# Reshaping a nanobody against chorismate mutase

The surface this nanobody covers on chorismate mutase from Thermanaerothrix is mostly helical, with a few loop residues alongside. It mixes charged and polar side chains, a cluster of hydrophobic ones, and backbone groups available for hydrogen bonding.

Target sequence: MSLIAIRGAITCDENSTAAILDATRQLMSALIDKNHLDPNHVISIIFSATPDLNAAYPAQAVRQMGWSQVPMLCLQEMYVTESLPRCLRVLIHYEATSPLSPCHVYLGDAQSLRPDWAHMNK

Starting nanobody, a VHH of 118 residues: QVQLVETGGGLVQAGGSLRLSCATSGFSIRLLAMGWYRQAPGKERELVASIDFFGEINYADSVKGRFTISRDNAKNTISLEMNSLKPDDTAVYYCNIIEATGSSYDNWGQGTQVTVSS

Predicted starting complex, target first:
Amino acid sequence: MSLIAIRGAITCDENSTAAILDATRQLMSALIDKNHLDPNHVISIIFSATPDLNAAYPAQAVRQMGWSQVPMLCLQEMYVTESLPRCLRVLIHYEATSPLSPCHVYLGDAQSLRPDWAHMNK
Amino acid sequence: QVQLVETGGGLVQAGGSLRLSCATSGFSIRLLAMGWYRQAPGKERELVASIDFFGEINYADSVKGRFTISRDNAKNTISLEMNSLKPDDTAVYYCNIIEATGSSYDNWGQGTQVTVSS
């Protein structure tokens, strides 16, 4: 058993309930697929949204996937001038049954947040 | 436009079988937990079967062992195979996402009538 943290981010096209929830489901699906996540081994999920996204809680999207038992917190992301707008970020704490190299996921314009050397797998 | 169209209902004798189908359009079900609900006259709508993103299935105690929910993400449909039907199963059957209330999915189809004669 080892504890790992997995990160992700995605941008939304607009500040609407549908856009926020759809973007969150896409990001979570990608994180689940890339890391082969077992929902029973997820300890917690922490979301943040930039201030220009306030139409919905990202956690509702996780419940709509059927993942209602995981502890979640939704935060407002710290405001920074000229930073990436309409951005949802997620941090997952996960209990891996074997050593796991986390696969962090960056979608949409959030790809600019991705560390370059992390994709080289050296 | 989000649409949910239930089909496959009908009149059947007790002990018979029916297969319900739910065609969805205007959204993809792939990332969503989906459920079958039923509403008998004078009663509240109740969830009878659900299937989530991970493939986990849950049934109401009253239908467990007799009903089977399945999904086909490629066809954007969910199905409910109902066996050993009882008169108490008589209701209008609906499909929807789980946790639809307060979201863009807070919208119900016309449902499909299931009538089980004794």

Numbering runs sequentially along each chain and does not follow an antibody scheme. On the target, R25, S29, I32 and D33 line one helix, P39, Q64 and M65 lie in other helical segments, and G66 and W67 sit in a loop.

All structures and outcomes here come from computation, and none has been measured in an experiment. Each trial alters the best design so far, called the template, and is compared with it. Every change is in the binder.

## Trial 1: D52N/I98V

The binder's D52, in CDR2, rests against target G66, while I98 in CDR3 only grazes target Q64. What happens when the aspartate becomes an amide and the isoleucine shrinks?

Result: Predicted binding is improved, and both changes enter the template. N52 still lies against G66 and now hydrogen-bonds to its backbone, while V98 has no stable contact. Asparagine can donate a hydrogen bond, which a charged aspartate cannot. That may explain the gain, although neither change is tested alone.

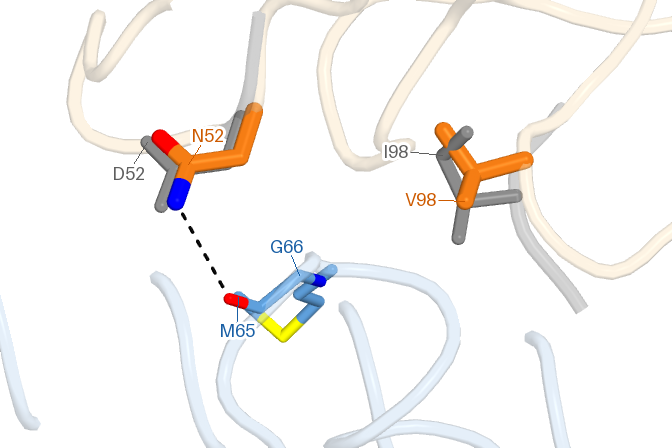
D52N/I98V near target M65 and G66, with old side chains in gray, new ones in orange and target residues in blue. Here and below, any dashes link polar atoms that lie close in one sampled model; the text goes by what most predictions agree on, which may be fewer bonds.

## Trial 2: L32Y/E56F

In CDR1, L32 packs against target R25 and Q64. E56 in CDR2 just brushes target P39. How do aromatic rings fare at these positions?

Result: Predicted binding is essentially unchanged, so the template stays. Y32 keeps the packing and adds a hydrogen bond to R25, and F56 settles against P39. Elsewhere, binder R30 forms a salt bridge with target D33, while binder L31 loses touch with target S29. Gains and losses may cancel, but the two changes cannot be separated.

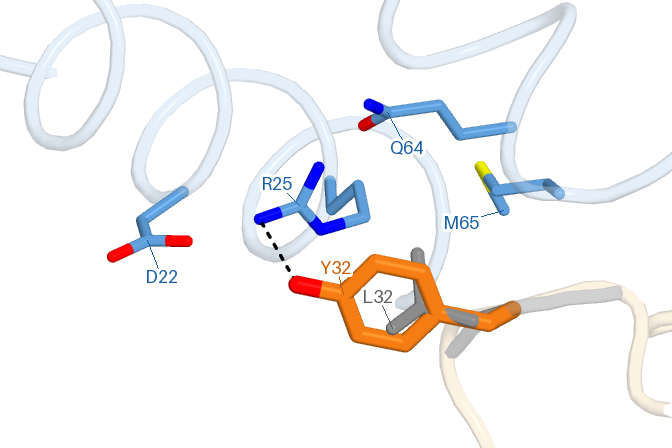
L32Y with target D22, R25, Q64 and M65.

## Trial 3: L31I/F53T

L31 in CDR1 lies against target R25 and S29. F53 in CDR2 packs against target S29, I32 and M65, and shares a backbone-to-backbone hydrogen bond with M65. What do two beta-branched replacements do?

Result: The modelled interaction gets much weaker, and the nanobody can no longer be placed reliably. Losing the ring probably leaves a hydrophobic patch uncovered, though isoleucine's different shape could also contribute.

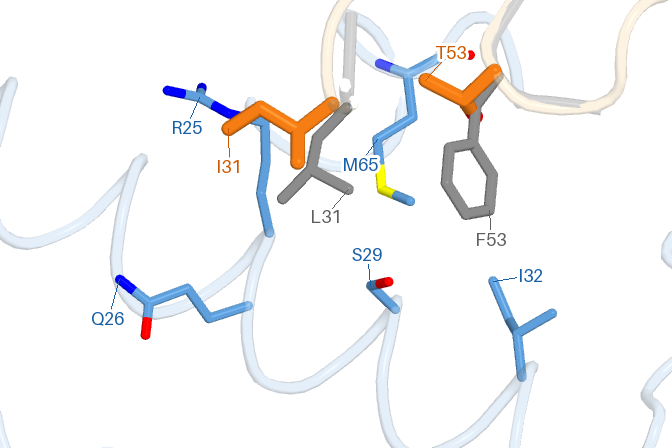
L31I/F53T laid onto the template's pose, with target R25, Q26, S29, I32 and M65.

## Trial 4: L32I/F54Y

L32 contacts target R25 and Q64, and F54 in CDR2 nestles against target I32, P39 and W67. What follows from rearranging the leucine's branch and adding a hydroxyl to the ring?

Result: The pair is predicted to weaken binding sharply, and no dependable binding mode emerges. Both changes look conservative, but either could disturb a close fit, and this trial cannot tell them apart.

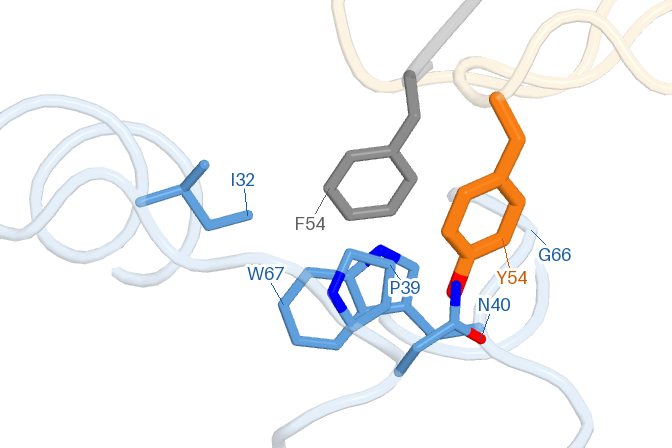
F54Y with target I32, P39, N40, G66 and W67.

## Trial 5: L31F/F54L

Here a ring replaces L31, which touches target R25 and S29, and leucine replaces F54, which touches target I32, P39 and W67. Can the two side chains trade places?

Result: Predicted binding is greatly reduced, and the complex has no trustworthy arrangement. Both positions remain hydrophobic, which suggests that shape matters at one or both.

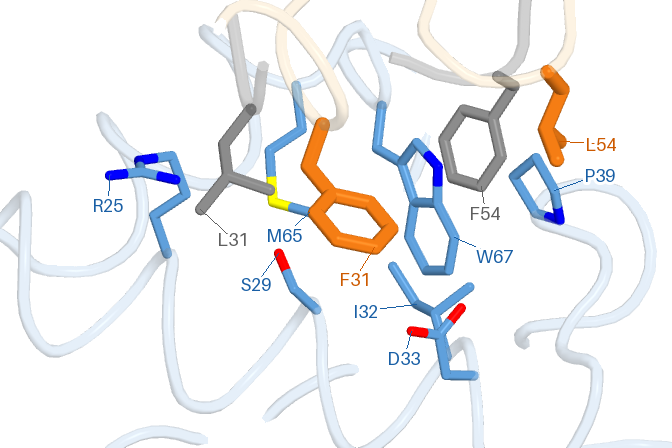
L31F/F54L with target R25, S29, I32, D33, P39, M65 and W67.

## Trial 6: F54T

This time only F54 changes, exchanging the ring that meets target I32, P39 and W67 for a small polar group. How does the interface respond?

Result: The modelled interaction gets weaker. T54 makes no lasting contact, binder N52 loses its hydrogen bond to G66, and binder F53 leaves S29. The ring seems both to cover the hydrophobic cluster and to steady the rest of CDR2.

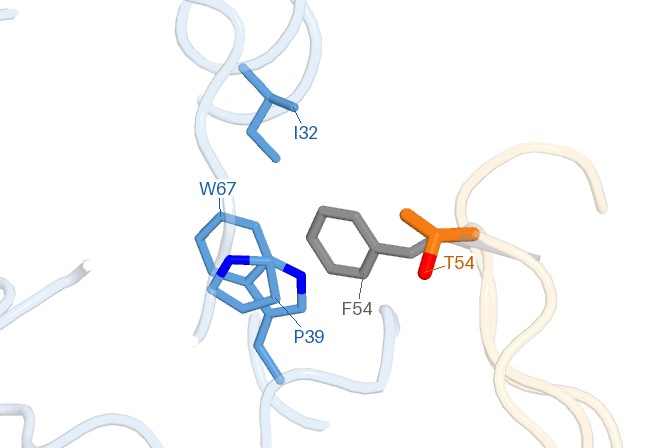
F54T with target I32, P39 and W67.

## Trial 7: A33T/E56Q

A33 in CDR1 makes a backbone-to-backbone hydrogen bond with target Q64, and E56 barely reaches target P39. What comes of adding a hydroxyl at 33 and removing the charge at 56?

Result: Predicted binding is reduced. T33 keeps the backbone bond and adds hydrogen bonds to the backbone of Q64 and G66, while Q56 has no stable contact. Binder E99 now packs and hydrogen-bonds with Q64, but N52 loses its bond to G66. Threonine may be competing with N52 for that backbone, though E56Q could also be responsible.

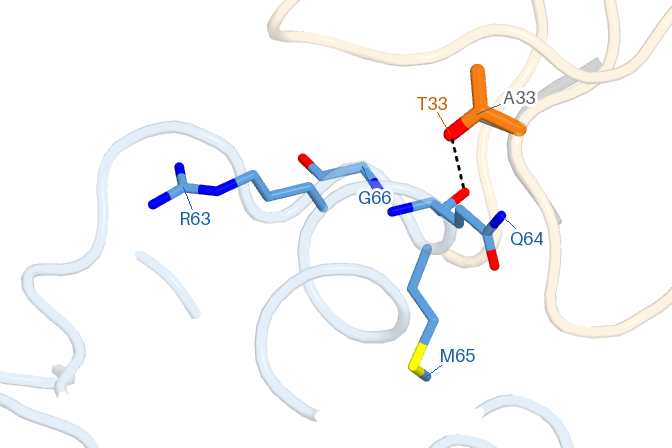
A33T with target R63, Q64, M65 and G66.

## Trial 8: L32S

L32 sits against target R25 and Q64, both polar residues. Does a small polar serine suit these neighbours?

Result: This change is predicted to weaken binding severely, leaving the nanobody's position uncertain. Arginine and glutamine have hydrocarbon stems beneath their polar tips, and serine is probably too small to pack against them.

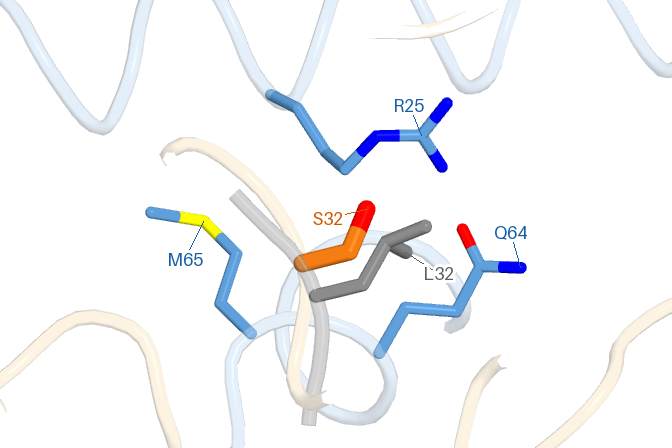
L32S with target R25, Q64 and M65.

## Trial 9: F54Y

Tyrosine returns at position 54, now with L32 intact. F54 lies against target I32, P39 and W67. What does a hydroxyl on that ring do by itself?

Result: Predicted binding falls steeply, with no reliable placement on the target. F54Y is therefore enough to account for trial 4, leaving the effect of L32I unknown. The hydroxyl may crowd the site or be buried without a partner, which would explain why it fares worse than the much smaller threonine.

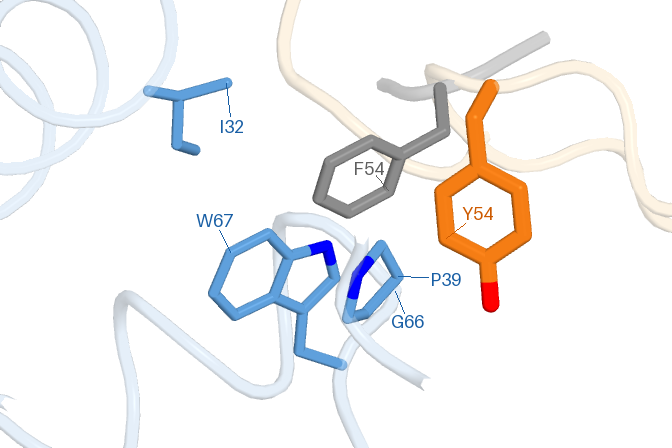
F54Y with target I32, P39, G66 and W67.

## Trial 10: Y105T

Y105 in CDR3 hydrogen-bonds to target R25 in the starting design, but only skims R25 and Q64 in the template. What happens when it becomes threonine?

Result: The modelled interaction gets weaker. T105 has no steady hold on the target, although binder E99 now packs against Q64 and binder A100 against R63. Tyrosine's reach may help even when its contact is light, or the ring may support the shape of CDR3.

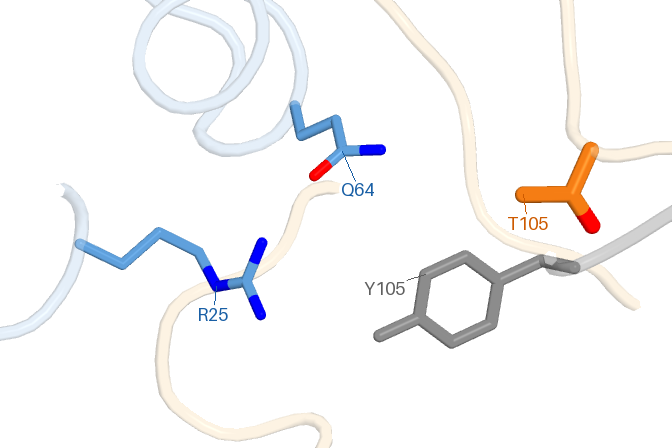
Y105T with target R25 and Q64.

## Trial 11: L31F

L31, lying along the helix at target R25 and S29, now becomes phenylalanine with F54 left in place. How does the larger side chain fare?

Result: On its own, L31F is predicted to weaken binding greatly, and the model finds no convincing fit. A rigid ring may be too bulky against this helix. It also means trial 5 says little about F54L.

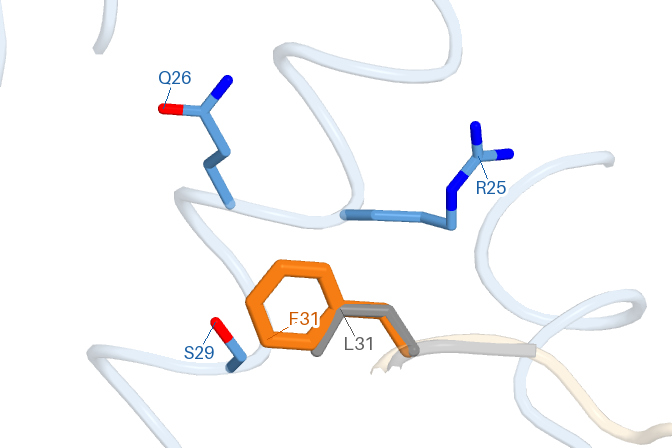
L31F with target R25, Q26 and S29.

## Trial 12: E99P

E99 in CDR3 has only a glancing contact with target R63. What is the effect of a proline here?

Result: Predicted binding is reduced, and P99 makes no stable contact. So small a loss of contact hardly explains the outcome. Proline restricts the backbone and removes its amide hydrogen, which may disturb the loop.

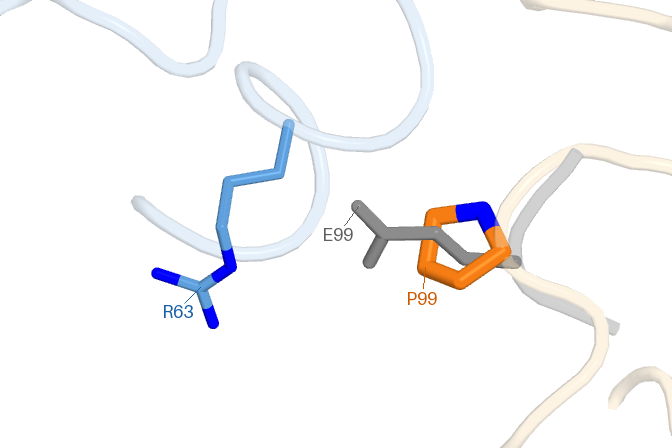
E99P with target R63.

## Trial 13: F53L

F53 covers target S29, I32 and M65, and its backbone bonds to that of M65. Can leucine, also hydrophobic, do the same job?

Result: The modelled interaction becomes far weaker, with no well-defined binding position. Together with trial 3, this suggests that the patch needs the breadth of a ring, whose packing may also keep the backbone bond aligned.

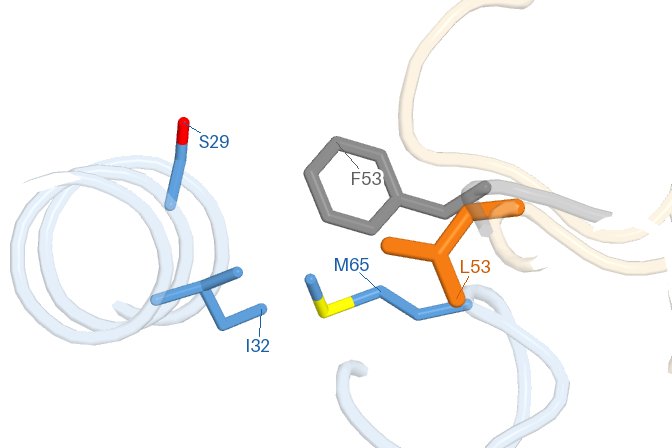
F53L with target S29, I32 and M65.

## Trial 14: E99G/S104E

Both positions are in CDR3, where E99 lightly touches target R63 and S104 has no regular contact. What happens when the glutamate effectively moves along the loop, leaving glycine behind?

Result: The pair is predicted to strengthen binding, and both changes join the template. E104 hydrogen-bonds to target Q64, while G99 has no stable contact. The longer side chain at 104 may supply useful reach, and glycine may allow a loop shape that proline forbids. Neither change can take the credit alone.

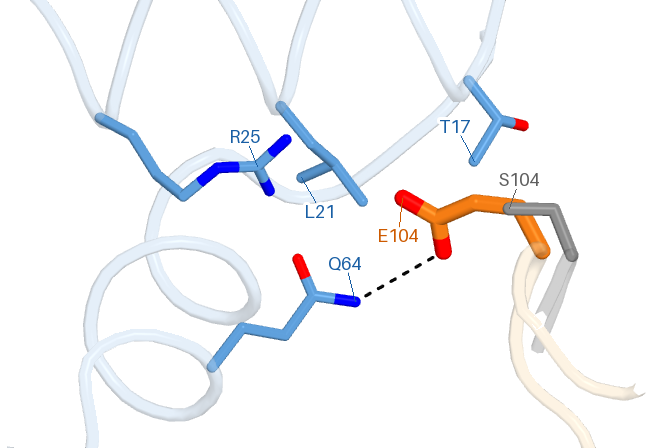
S104E with target T17, L21, R25 and Q64.

## Trial 15: L31Y

L31 still packs against target R25 and S29 in the new template. How does a ring with a polar tip behave there?

Result: Predicted binding is much reduced. Y31 keeps the contact with S29 but loses R25, and the salt bridge that appears between binder R30 and target D33 does not compensate. As with phenylalanine, the ring seems a poor match for the space leucine fills.

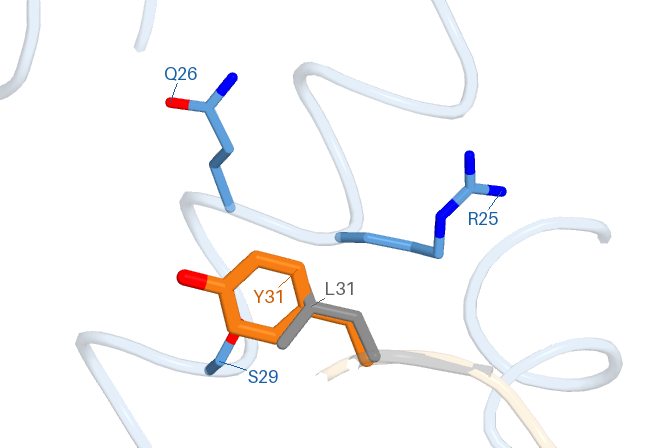
L31Y with target R25, Q26 and S29.

## Trial 16: L32F

L32 remains against target R25 and Q64. What does phenylalanine do in its place?

Result: The modelled interaction gets stronger, and L32F is kept. F32 packs against the same residues, and binder R30 forms its salt bridge with D33. Binder L31 loses contact with S29, and E104 loses its bond to Q64. A flat ring probably covers the arginine and glutamine more fully than leucine does. Tyrosine brought no net gain in trial 2, but it carried a hydroxyl, came with E56F and sat in an earlier template.

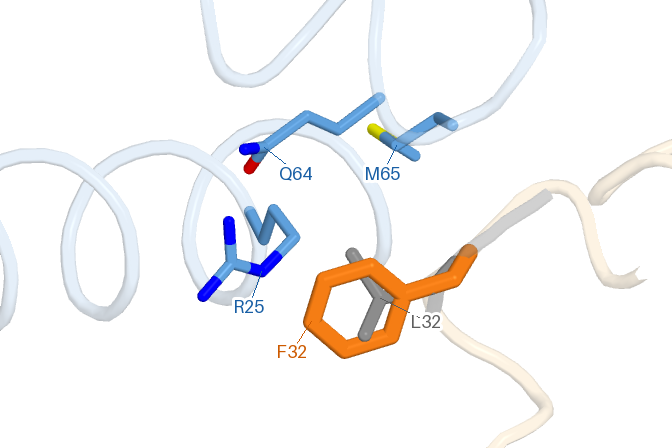
L32F with target R25, Q64 and M65.

## The best design

The best design overall carries L32F/D52N/I98V/E99G/S104E. Its predicted binding is greatly improved over the start, and its interface is modelled with confidence.

Final sequence: QVQLVETGGGLVQAGGSLRLSCATSGFSIRLFAMGWYRQAPGKERELVASINFFGEINYADSVKGRFTISRDNAKNTISLEMNSLKPDDTAVYYCNIVGATGSEYDNWGQGTQVTVSS

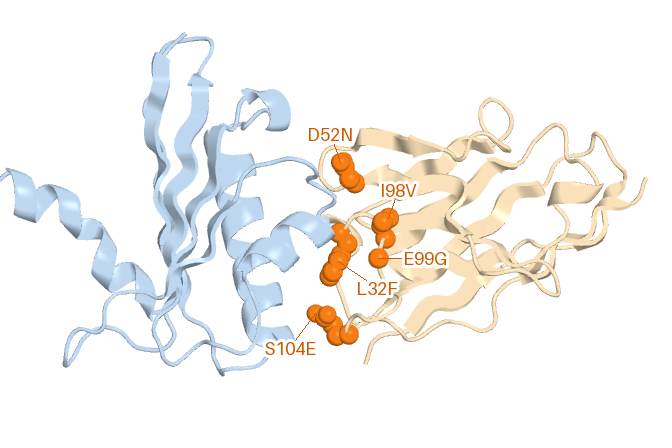
The whole final complex, with the target in pale blue, the binder in pale orange and side chains that differ from the start as orange spheres.

## What this target wants from a binder

The predictions favor an interface carried mainly by CDR1 and CDR2. Binder F53 covers target S29, I32 and M65, and F54 covers I32, P39 and W67. Phenylalanine is preferred at both: leucine at 53, and tyrosine or threonine at 54, reduce predicted binding.

Beside target R25, the predictions favor leucine at binder position 31, where rings should be avoided. Position 32, which also meets Q64, prefers phenylalanine and does very poorly with serine.

Hydrogen bonds to the target's backbone complete the fit, from the main chain of binder A33 and F53 to Q64 and M65, and from the N52 side chain to G66. In CDR3, the predictions favor keeping Y105 near R25, pairing G99 with E104, and avoiding proline at 99.

Extra polar contacts are a poor guide by themselves. The salt bridge from binder R30 to target D33 accompanies better, unchanged and much worse predicted binding alike. What the predictions favor most consistently is a side chain whose shape matches the surface beneath it.